Designing a minibinder against pyridoxamine 5'-phosphate oxidase

The target was pyridoxamine 5'-phosphate oxidase from Chitinophagaceae, or possibly one domain of it. The site comprised a helix with both hydrophobic and charged side chains, the long loop after it, and nearby strand residues. Nothing was measured at the bench: all structures and outcomes here were computed predictions.

Target sequence: MEQELEEEQIEHILHQNVLGHLGCHAEGITYVIPICYAYDGTFIYGRTYEGLKIKMIRKNPDVCFQVESIKNMIQWESVIGWGKFEELTDDGQREAAIRTLKERITAIVKSDELRGSPYWPFSAPGSKGILFRIRLNKKTGRSSL

Starting binder, 85 residues: HDDDDDEDLEVAIRLLGRLSSEDRAARIARALQAASRASGVDFWELLWAAYDYIARGDEEAFEFLEQYLSPEYLDALREMHRENQ

Computed backbone of the complex, before any changes:
Amino acid sequence: MEQELEEEQIEHILHQNVLGHLGCHAEGITYVIPICYAYDGTFIYGRTYEGLKIKMIRKNPDVCFQVESIKNMIQWESVIGWGKFEELTDDGQREAAIRTLKERITAIVKSDELRGSPYWPFSAPGSKGILFRIRLNKKTGRSSL
Amino acid sequence: HDDDDDEDLEVAIRLLGRLSSEDRAARIARALQAASRASGVDFWELLWAAYDYIARGDEEAFEFLEQYLSPEYLDALREMHRENQ
């Protein structure tokens, strides 16, 4: 049985995860990539790289963000949020993004949730990557069981 | 803040230690910390670049690190990357 999530459940899922997906669209092409993120209650913060998605986003900054928690085929939760992708170039905004990301990653490392996995942020080729934030203007969530 | 610096170093050692021995991870993590203090570049940006290179062979990440690390650490990074092929 699928149900709509309450706001408190949506916030919990956003805070408890580190891996989501970012959707963008420009010129008739839709692109979806995984991203490592942190959520501070207002912004999704992430780090990504130059490439097709950034070229598309610079043309159309309206993005969709999705995160999920899946136990099995019948026990799962999914959150979708919409907002504008904002590339961070201001030193203060970049510092806030780095702080939020490192706090979340530090918590995950200390909890040993990455045990046995080579997994770490998918994004950020090269020297700097692109730090970004997304204010989620609208959020919806669904769950099964 | 000193507590934050110690915590960052511990996290870096654990993360890089997933890709190499703890001893080598600790050497690289400390080198990144020293480079951060000398250059003013954020420690996490250096750490992300090191991880990206070791795990995925990201050459732009390596070029970034060349600006801040001495040859011995750059050689260590190459060795760590080869071990993860």

Each trial made one or more swaps in the baseline, meaning the best binder so far, and was compared with it.

Trial 1 combined p.Tyr51Phe, p.Asp58Gln and p.Ala61Glu. In binder helix 3, Tyr51 had rested on target Trp120. Binder loop residue Asp58 had touched target Pro125 and hydrogen-bonded to the Gly126 backbone, while Ala61 in binder helix 4 grazed target Ser127. Against the target, the variant was predicted to perform about on par with the baseline, and it was not kept. Phe51 still met target Trp120, Gln58 touched target Gly126, and Glu61 formed a salt bridge with target Arg47, so gains and losses may have cancelled.

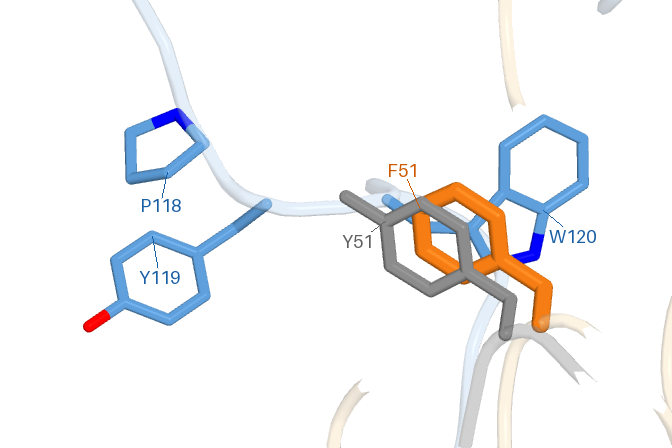
The p.Tyr51Phe swap, with the old side chain gray, the new one orange, and target Pro118, Tyr119 and Trp120 blue. Throughout, dashed lines are the polar contacts of just the one model drawn; the text goes by what most predictions agree on, which may be fewer bonds.

Trial 2 combined p.Asp42Glu, p.Asp58Thr and p.Ala61Met. Binder loop residue Asp42 had no steady partner, while Asp58 and Ala61 lay along target Pro125 to Ser127. Compared with the baseline, predicted binding was judged worse, and the swaps were dropped. The binder could not be placed reliably, leaving no contacts to explain the result.

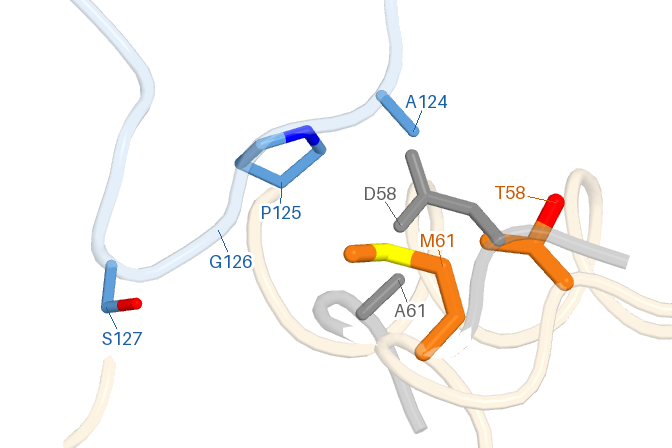
The p.Ala61Met and p.Asp58Thr swaps beside target Ala124 to Ser127.

Trial 3 combined p.Asp4Glu, p.Arg18Tyr and p.Arg56Tyr. In binder helix 1, Asp4 had no lasting contact, and Arg18 touched target Leu114 and hydrogen-bonded to the Ser117 backbone. Arg56 in binder helix 3 brushed target Phe122 to Ala124. Predicted binding was greatly improved, and this became the baseline. The longer Glu4 reached a salt bridge with target Lys102, Tyr18 lay against target Leu114 and Gly116, and Tyr56 against target Pro125. Flat rings may have suited this loop better than flexible arginines, though no swap could be credited alone.

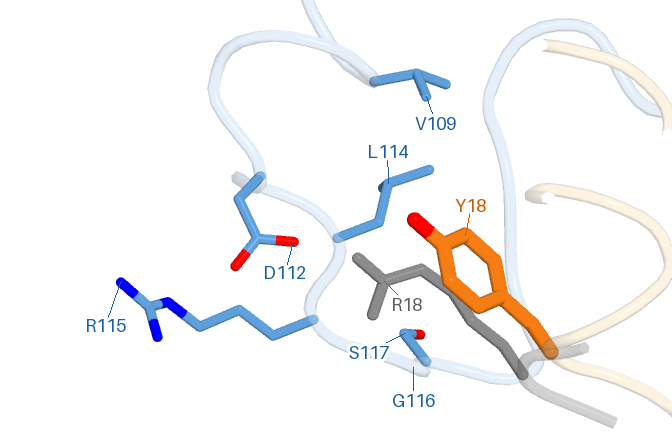
The p.Arg18Tyr swap beside target Leu114 to Ser117.

Trial 4 made p.Glu7Arg in binder helix 1, where glutamate had touched target Thr106 and formed a salt bridge with target Lys110. The variant was predicted to perform worse than the baseline and was set aside. Arg7 found no steady partner, probably because a positive charge now faced the lysine.

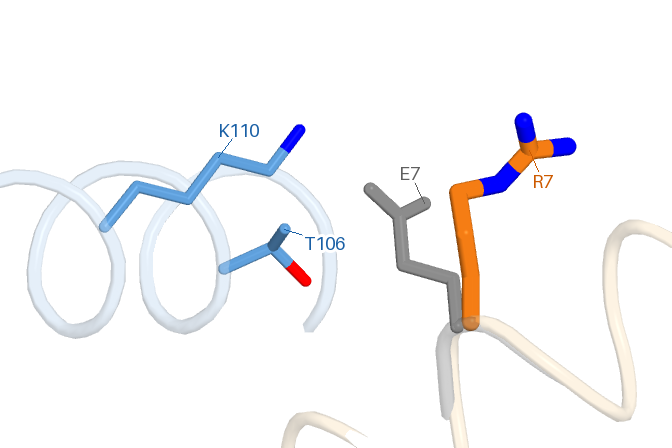
The p.Glu7Arg swap beside target Thr106 and Lys110.

Trial 5 combined p.Glu7Arg, p.Tyr18Phe and p.Tyr51Phe. Glu7 had paired with target Lys110, Tyr18 had touched target Leu114 and Gly116, and Tyr51 by now hydrogen-bonded to the backbone of target Pro118 and Trp120. Modelled binding was judged far worse, so the baseline stood. No dependable pose emerged. The charge reversal and either missing hydroxyl could each have contributed.

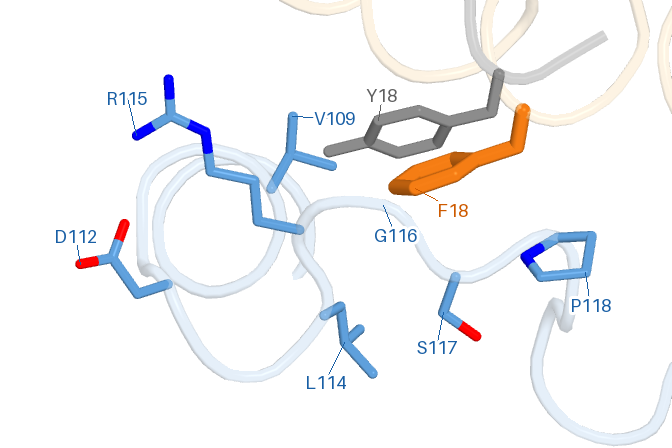
The p.Tyr18Phe swap beside target Leu114 to Pro118.

Trial 6 made p.Arg14Phe in binder helix 1, where arginine had leaned on target Val109. Predicted binding was severely impaired, and Arg14 stayed. Phe14 touched target Val109 and Arg115, but binder Leu15 lost its contact with that valine, and binder Tyr51 lost both hydrogen bonds. The rigid ring may have shifted the helix, gaining a local contact at its neighbours' expense.

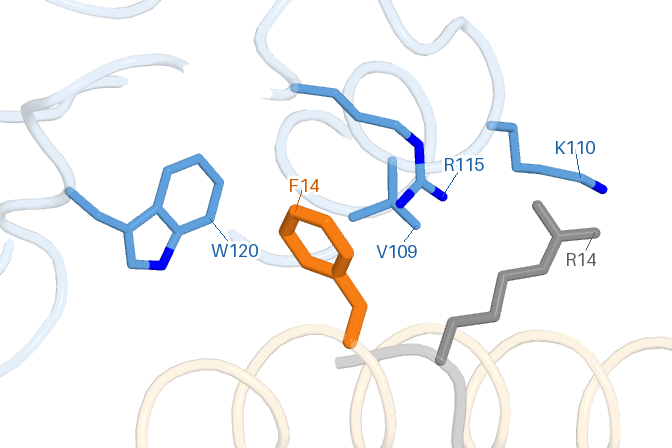
The p.Arg14Phe swap beside target Val109, Lys110, Arg115 and Trp120.

Trial 7 made p.Asp58Arg, replacing a loop residue that hydrogen-bonded to the backbone of target Gly126. In the prediction, the variant performed worse than the baseline and was dropped. Arg58 met target Tyr49 instead. Binder Asp52 gained contacts, but binder Tyr56 left target Pro125, suggesting a looser hold on that end of the target loop.

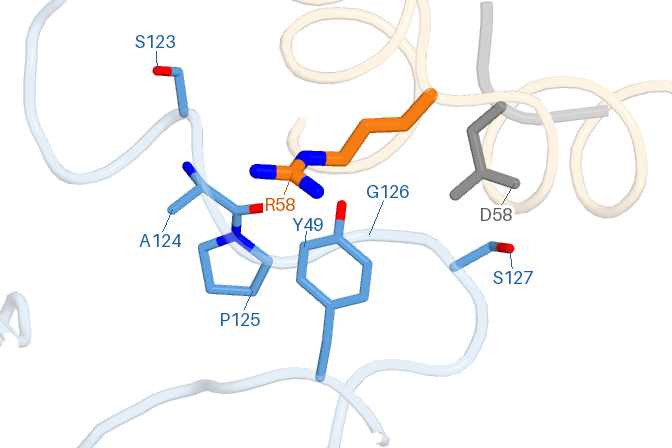
The p.Asp58Arg swap beside target Tyr49, Pro125 and Gly126.

Trial 8 made p.Tyr18Phe alone, at the ring lying against target Leu114 and Gly116. Its computed binding was judged far worse than the baseline's, and tyrosine stayed. Phe18 kept only the leucine contact. The hydroxyl therefore seemed important, although it had shown no hydrogen bond to the target, and the contacts hardly explained so large a drop.

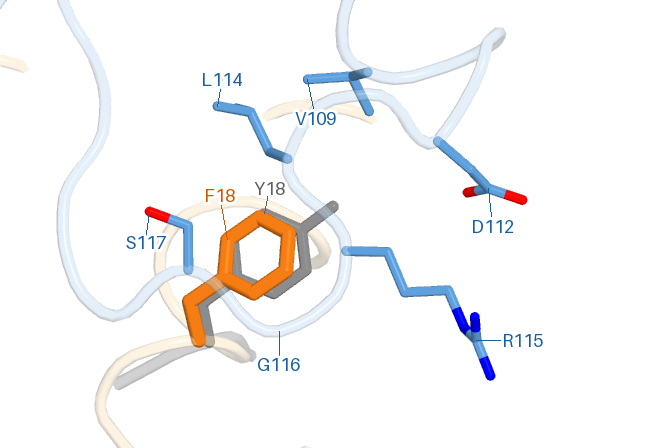
The p.Tyr18Phe swap beside target Val109, Asp112, Leu114 and Gly116.

Trial 9 made p.Asp42Asn, at a binder loop residue that had come to touch target Ile98. Predicted binding was improved, and the swap joined the baseline. Asn42 kept that contact and hydrogen-bonded to target Glu95. A neutral amide of similar size probably turned repulsion between two acids into a favorable pairing. Elsewhere, binder Asp52 and Phe64 gained contacts with target Ser123 and Lys128, respectively.

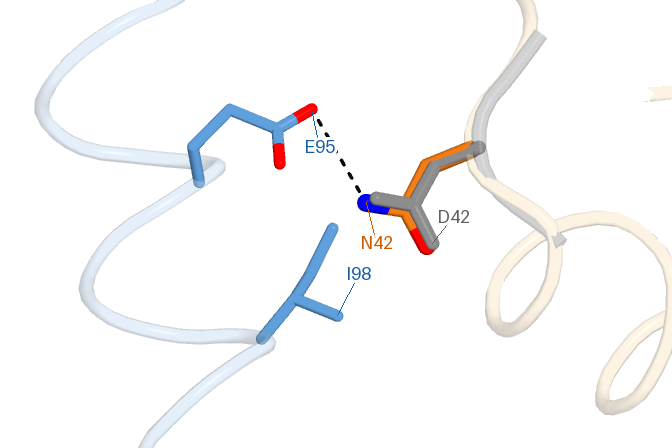
The p.Asp42Asn swap beside target Glu95 and Ile98.

Trial 10 combined p.Trp44Ala, p.Trp48Phe and p.Tyr51Phe along binder helix 3. Trp44 had covered target Ile98, Lys102 and Ile105; Trp48 had touched target Arg47, Ile98, Leu101, Ile105 and Trp120; and Tyr51 had held target Pro118 and Trp120. The variant was predicted to perform far worse and was discarded. The binder sat differently, with Ala44 and Phe51 only skimming the target and Phe48 meeting target Arg47, Tyr49 and Trp120. Smaller side chains probably could not cover the target helix's hydrophobic face.

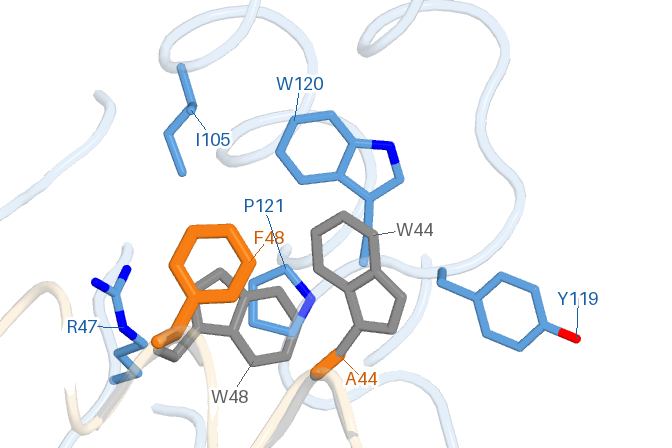
The p.Trp48Phe and p.Trp44Ala swaps, with the binders superimposed, beside target Arg47, Ile105 and Trp120.

Trial 11 made p.Trp44Gln, replacing the ring over target Ile98, Lys102 and Ile105. Set against the baseline, predicted binding was judged far worse, and the swap was dropped. The binder had no reliable placement. A smaller, polar side chain presumably made a poor cover for two isoleucines.

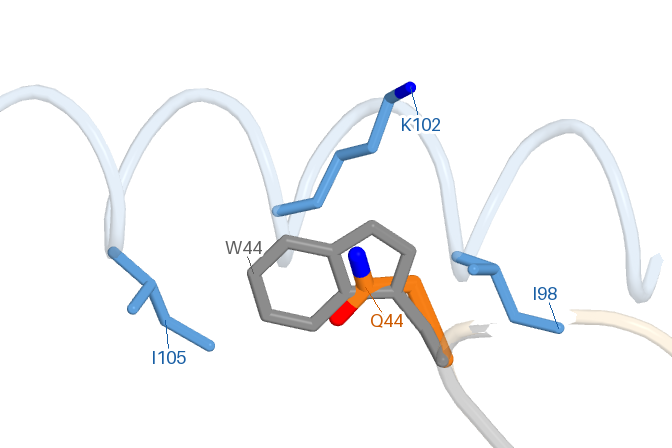
The p.Trp44Gln swap, overlaid on the baseline pose, beside target Ile98, Lys102 and Ile105.

Trial 12 made p.Trp48Val, where tryptophan had spanned the target helix and target Arg47 and Trp120. Modelled binding was greatly impaired, so Trp48 remained. The pose was too uncertain to interpret. Valine is hydrophobic too, but was probably too short to bridge these surfaces.

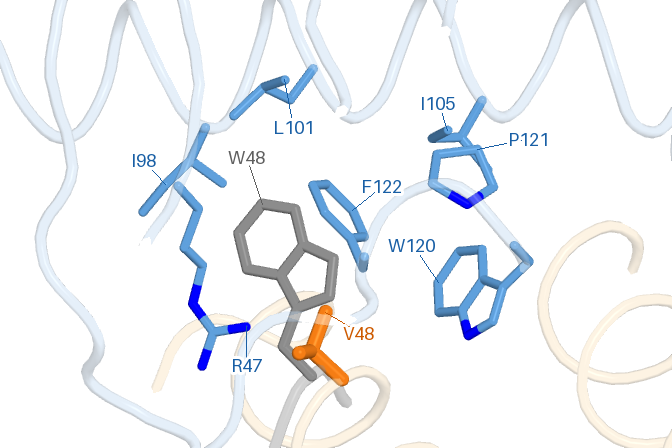
The p.Trp48Val swap beside target Arg47, Ile98, Leu101, Ile105 and Trp120.

Trial 13 made p.Trp44Arg, again opposite target Ile98, Lys102 and Ile105. The variant was predicted to perform far worse than the baseline and was not kept. No trustworthy pose was found. Arginine had length, but would likely have put positive charge beside a lysine on a greasy patch.

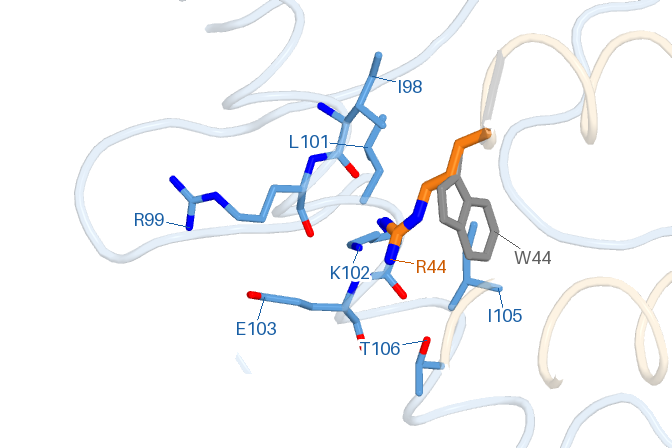
The p.Trp44Arg swap, overlaid on the baseline pose, beside target Ile98, Leu101, Lys102 and Ile105.

Trial 14 made p.Glu7Lys, at the glutamate touching target Thr106 and Lys110. Its expected binding was judged worse, and the baseline held. Like arginine earlier, Lys7 made no lasting contact, supporting the inference that the salt bridge mattered.

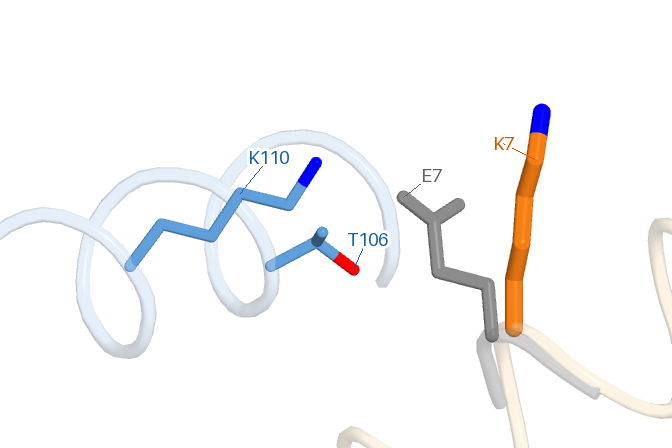
The p.Glu7Lys swap beside target Thr106 and Lys110.

Trial 15 combined p.Glu7Tyr, p.Leu15Val and p.Tyr51Met. Glu7 had paired with target Lys110, Leu15 in binder helix 1 had nestled against target Val109 and Trp120, and Tyr51 had engaged target Pro118 and Trp120. Predicted binding was severely impaired, and all three swaps were dropped. With no credible pose, the cause stayed open; lost charge pairing, reach or hydrogen bonding could all have contributed.

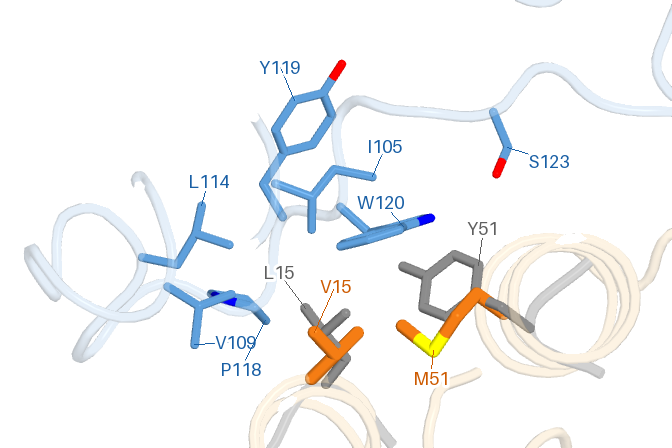
The p.Tyr51Met and p.Leu15Val swaps beside target Val109, Pro118 and Trp120.

Trial 16 made p.Trp44His, changing the ring that faced target Ile98, Lys102 and Ile105. In the prediction, the variant performed far worse than the baseline, and tryptophan stayed. The binder's position was uncertain. Histidine is smaller and more polar, which suggested that this spot needed a broad hydrophobic surface and not merely an aromatic ring.

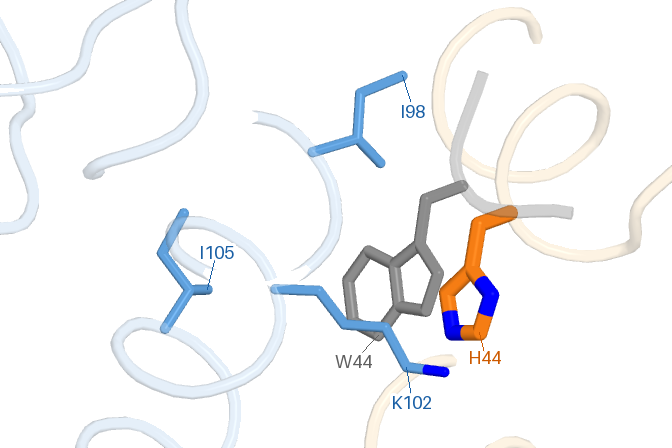
The p.Trp44His swap beside target Ile98, Lys102 and Ile105.

Trial 17 made p.Phe64Trp in binder helix 4, where phenylalanine had touched target Lys128. Its computed binding was judged better, and it became the baseline. Yet Trp64 had no steady target contact, and binder Asp52 lost its hydrogen bond to target Ser123. The contacts did not explain the gain.

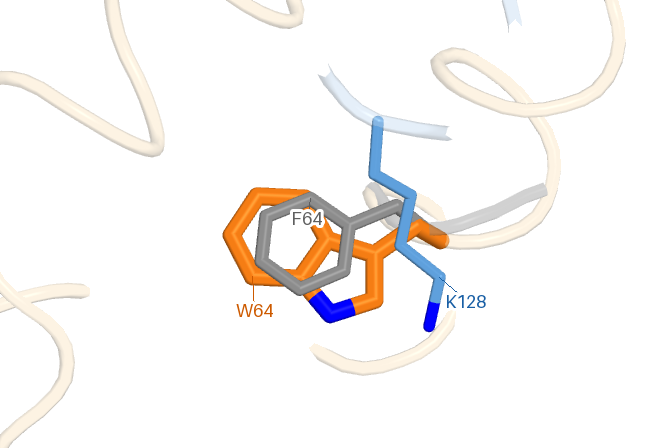
The p.Phe64Trp swap with target Lys128.

Trial 18 made p.Leu15Glu. Leucine had touched target Val109 and Trp120, with a backbone hydrogen bond to the latter. Predicted binding was impaired, and Leu15 stayed. Glu15 touched both residues but lacked that bond. Binder Tyr18 also left target Leu114, and binder Tyr51 and Glu60 lost hydrogen bonds to target Trp120 and Ser127, respectively. A charge in this hydrophobic spot probably disturbed the fit along the loop.

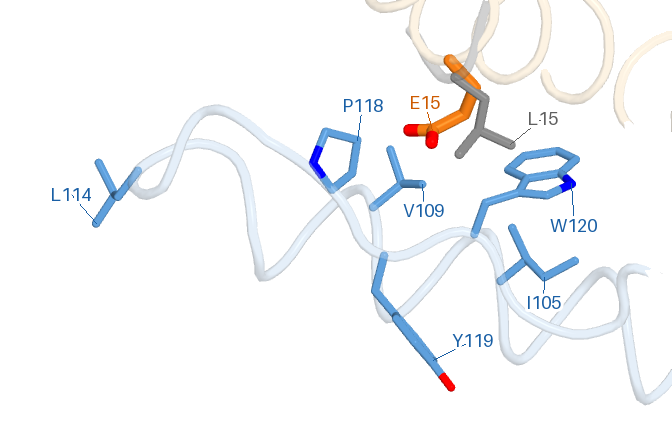
The p.Leu15Glu swap beside target Val109, Leu114 and Trp120.

The best design came from trial 17 and carried p.Asp4Glu, p.Arg18Tyr, p.Asp42Asn, p.Arg56Tyr and p.Phe64Trp. It was predicted to bind far better than the start, with a confidently modelled interface.

Final sequence: HDDEDDEDLEVAIRLLGYLSSEDRAARIARALQAASRASGVNFWELLWAAYDYIAYGDEEAFEWLEQYLSPEYLDALREMHRENQ

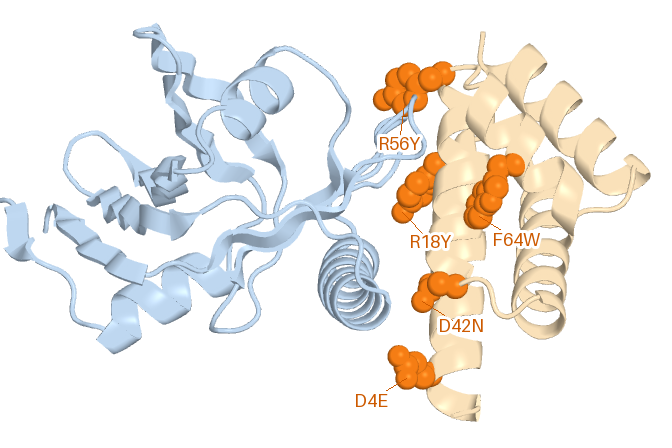
The final complex, with the target pale blue, the binder pale orange, and side chains differing from the start as orange spheres.

Overall, the predictions favored large hydrophobic rings against the target helix. Binder Trp44 and Trp48 covered target Ile98 and Ile105, and every replacement tried fared far worse. Around target Val109 and Trp120, they favored binder Leu15, with arginine over phenylalanine at position 14. Along the target loop they favored binder Tyr18, hydroxyl included. Binder Tyr51 and Tyr56 also lay there, but neither was tested alone, and Phe51 was tolerated in one early combination.

At the edges, the predictions favored matched polar groups: binder Glu7 facing target Lys110, neutral Asn42 facing target Glu95, Asp58 by the backbone of target Gly126 and, less certainly, Glu4 near target Arg99 and Lys102. They also preferred binder Trp64, for no evident interface reason. They disfavored positive charge at binder positions 7 and 58, an acid at 15, and smaller or more polar side chains in place of the two central tryptophans.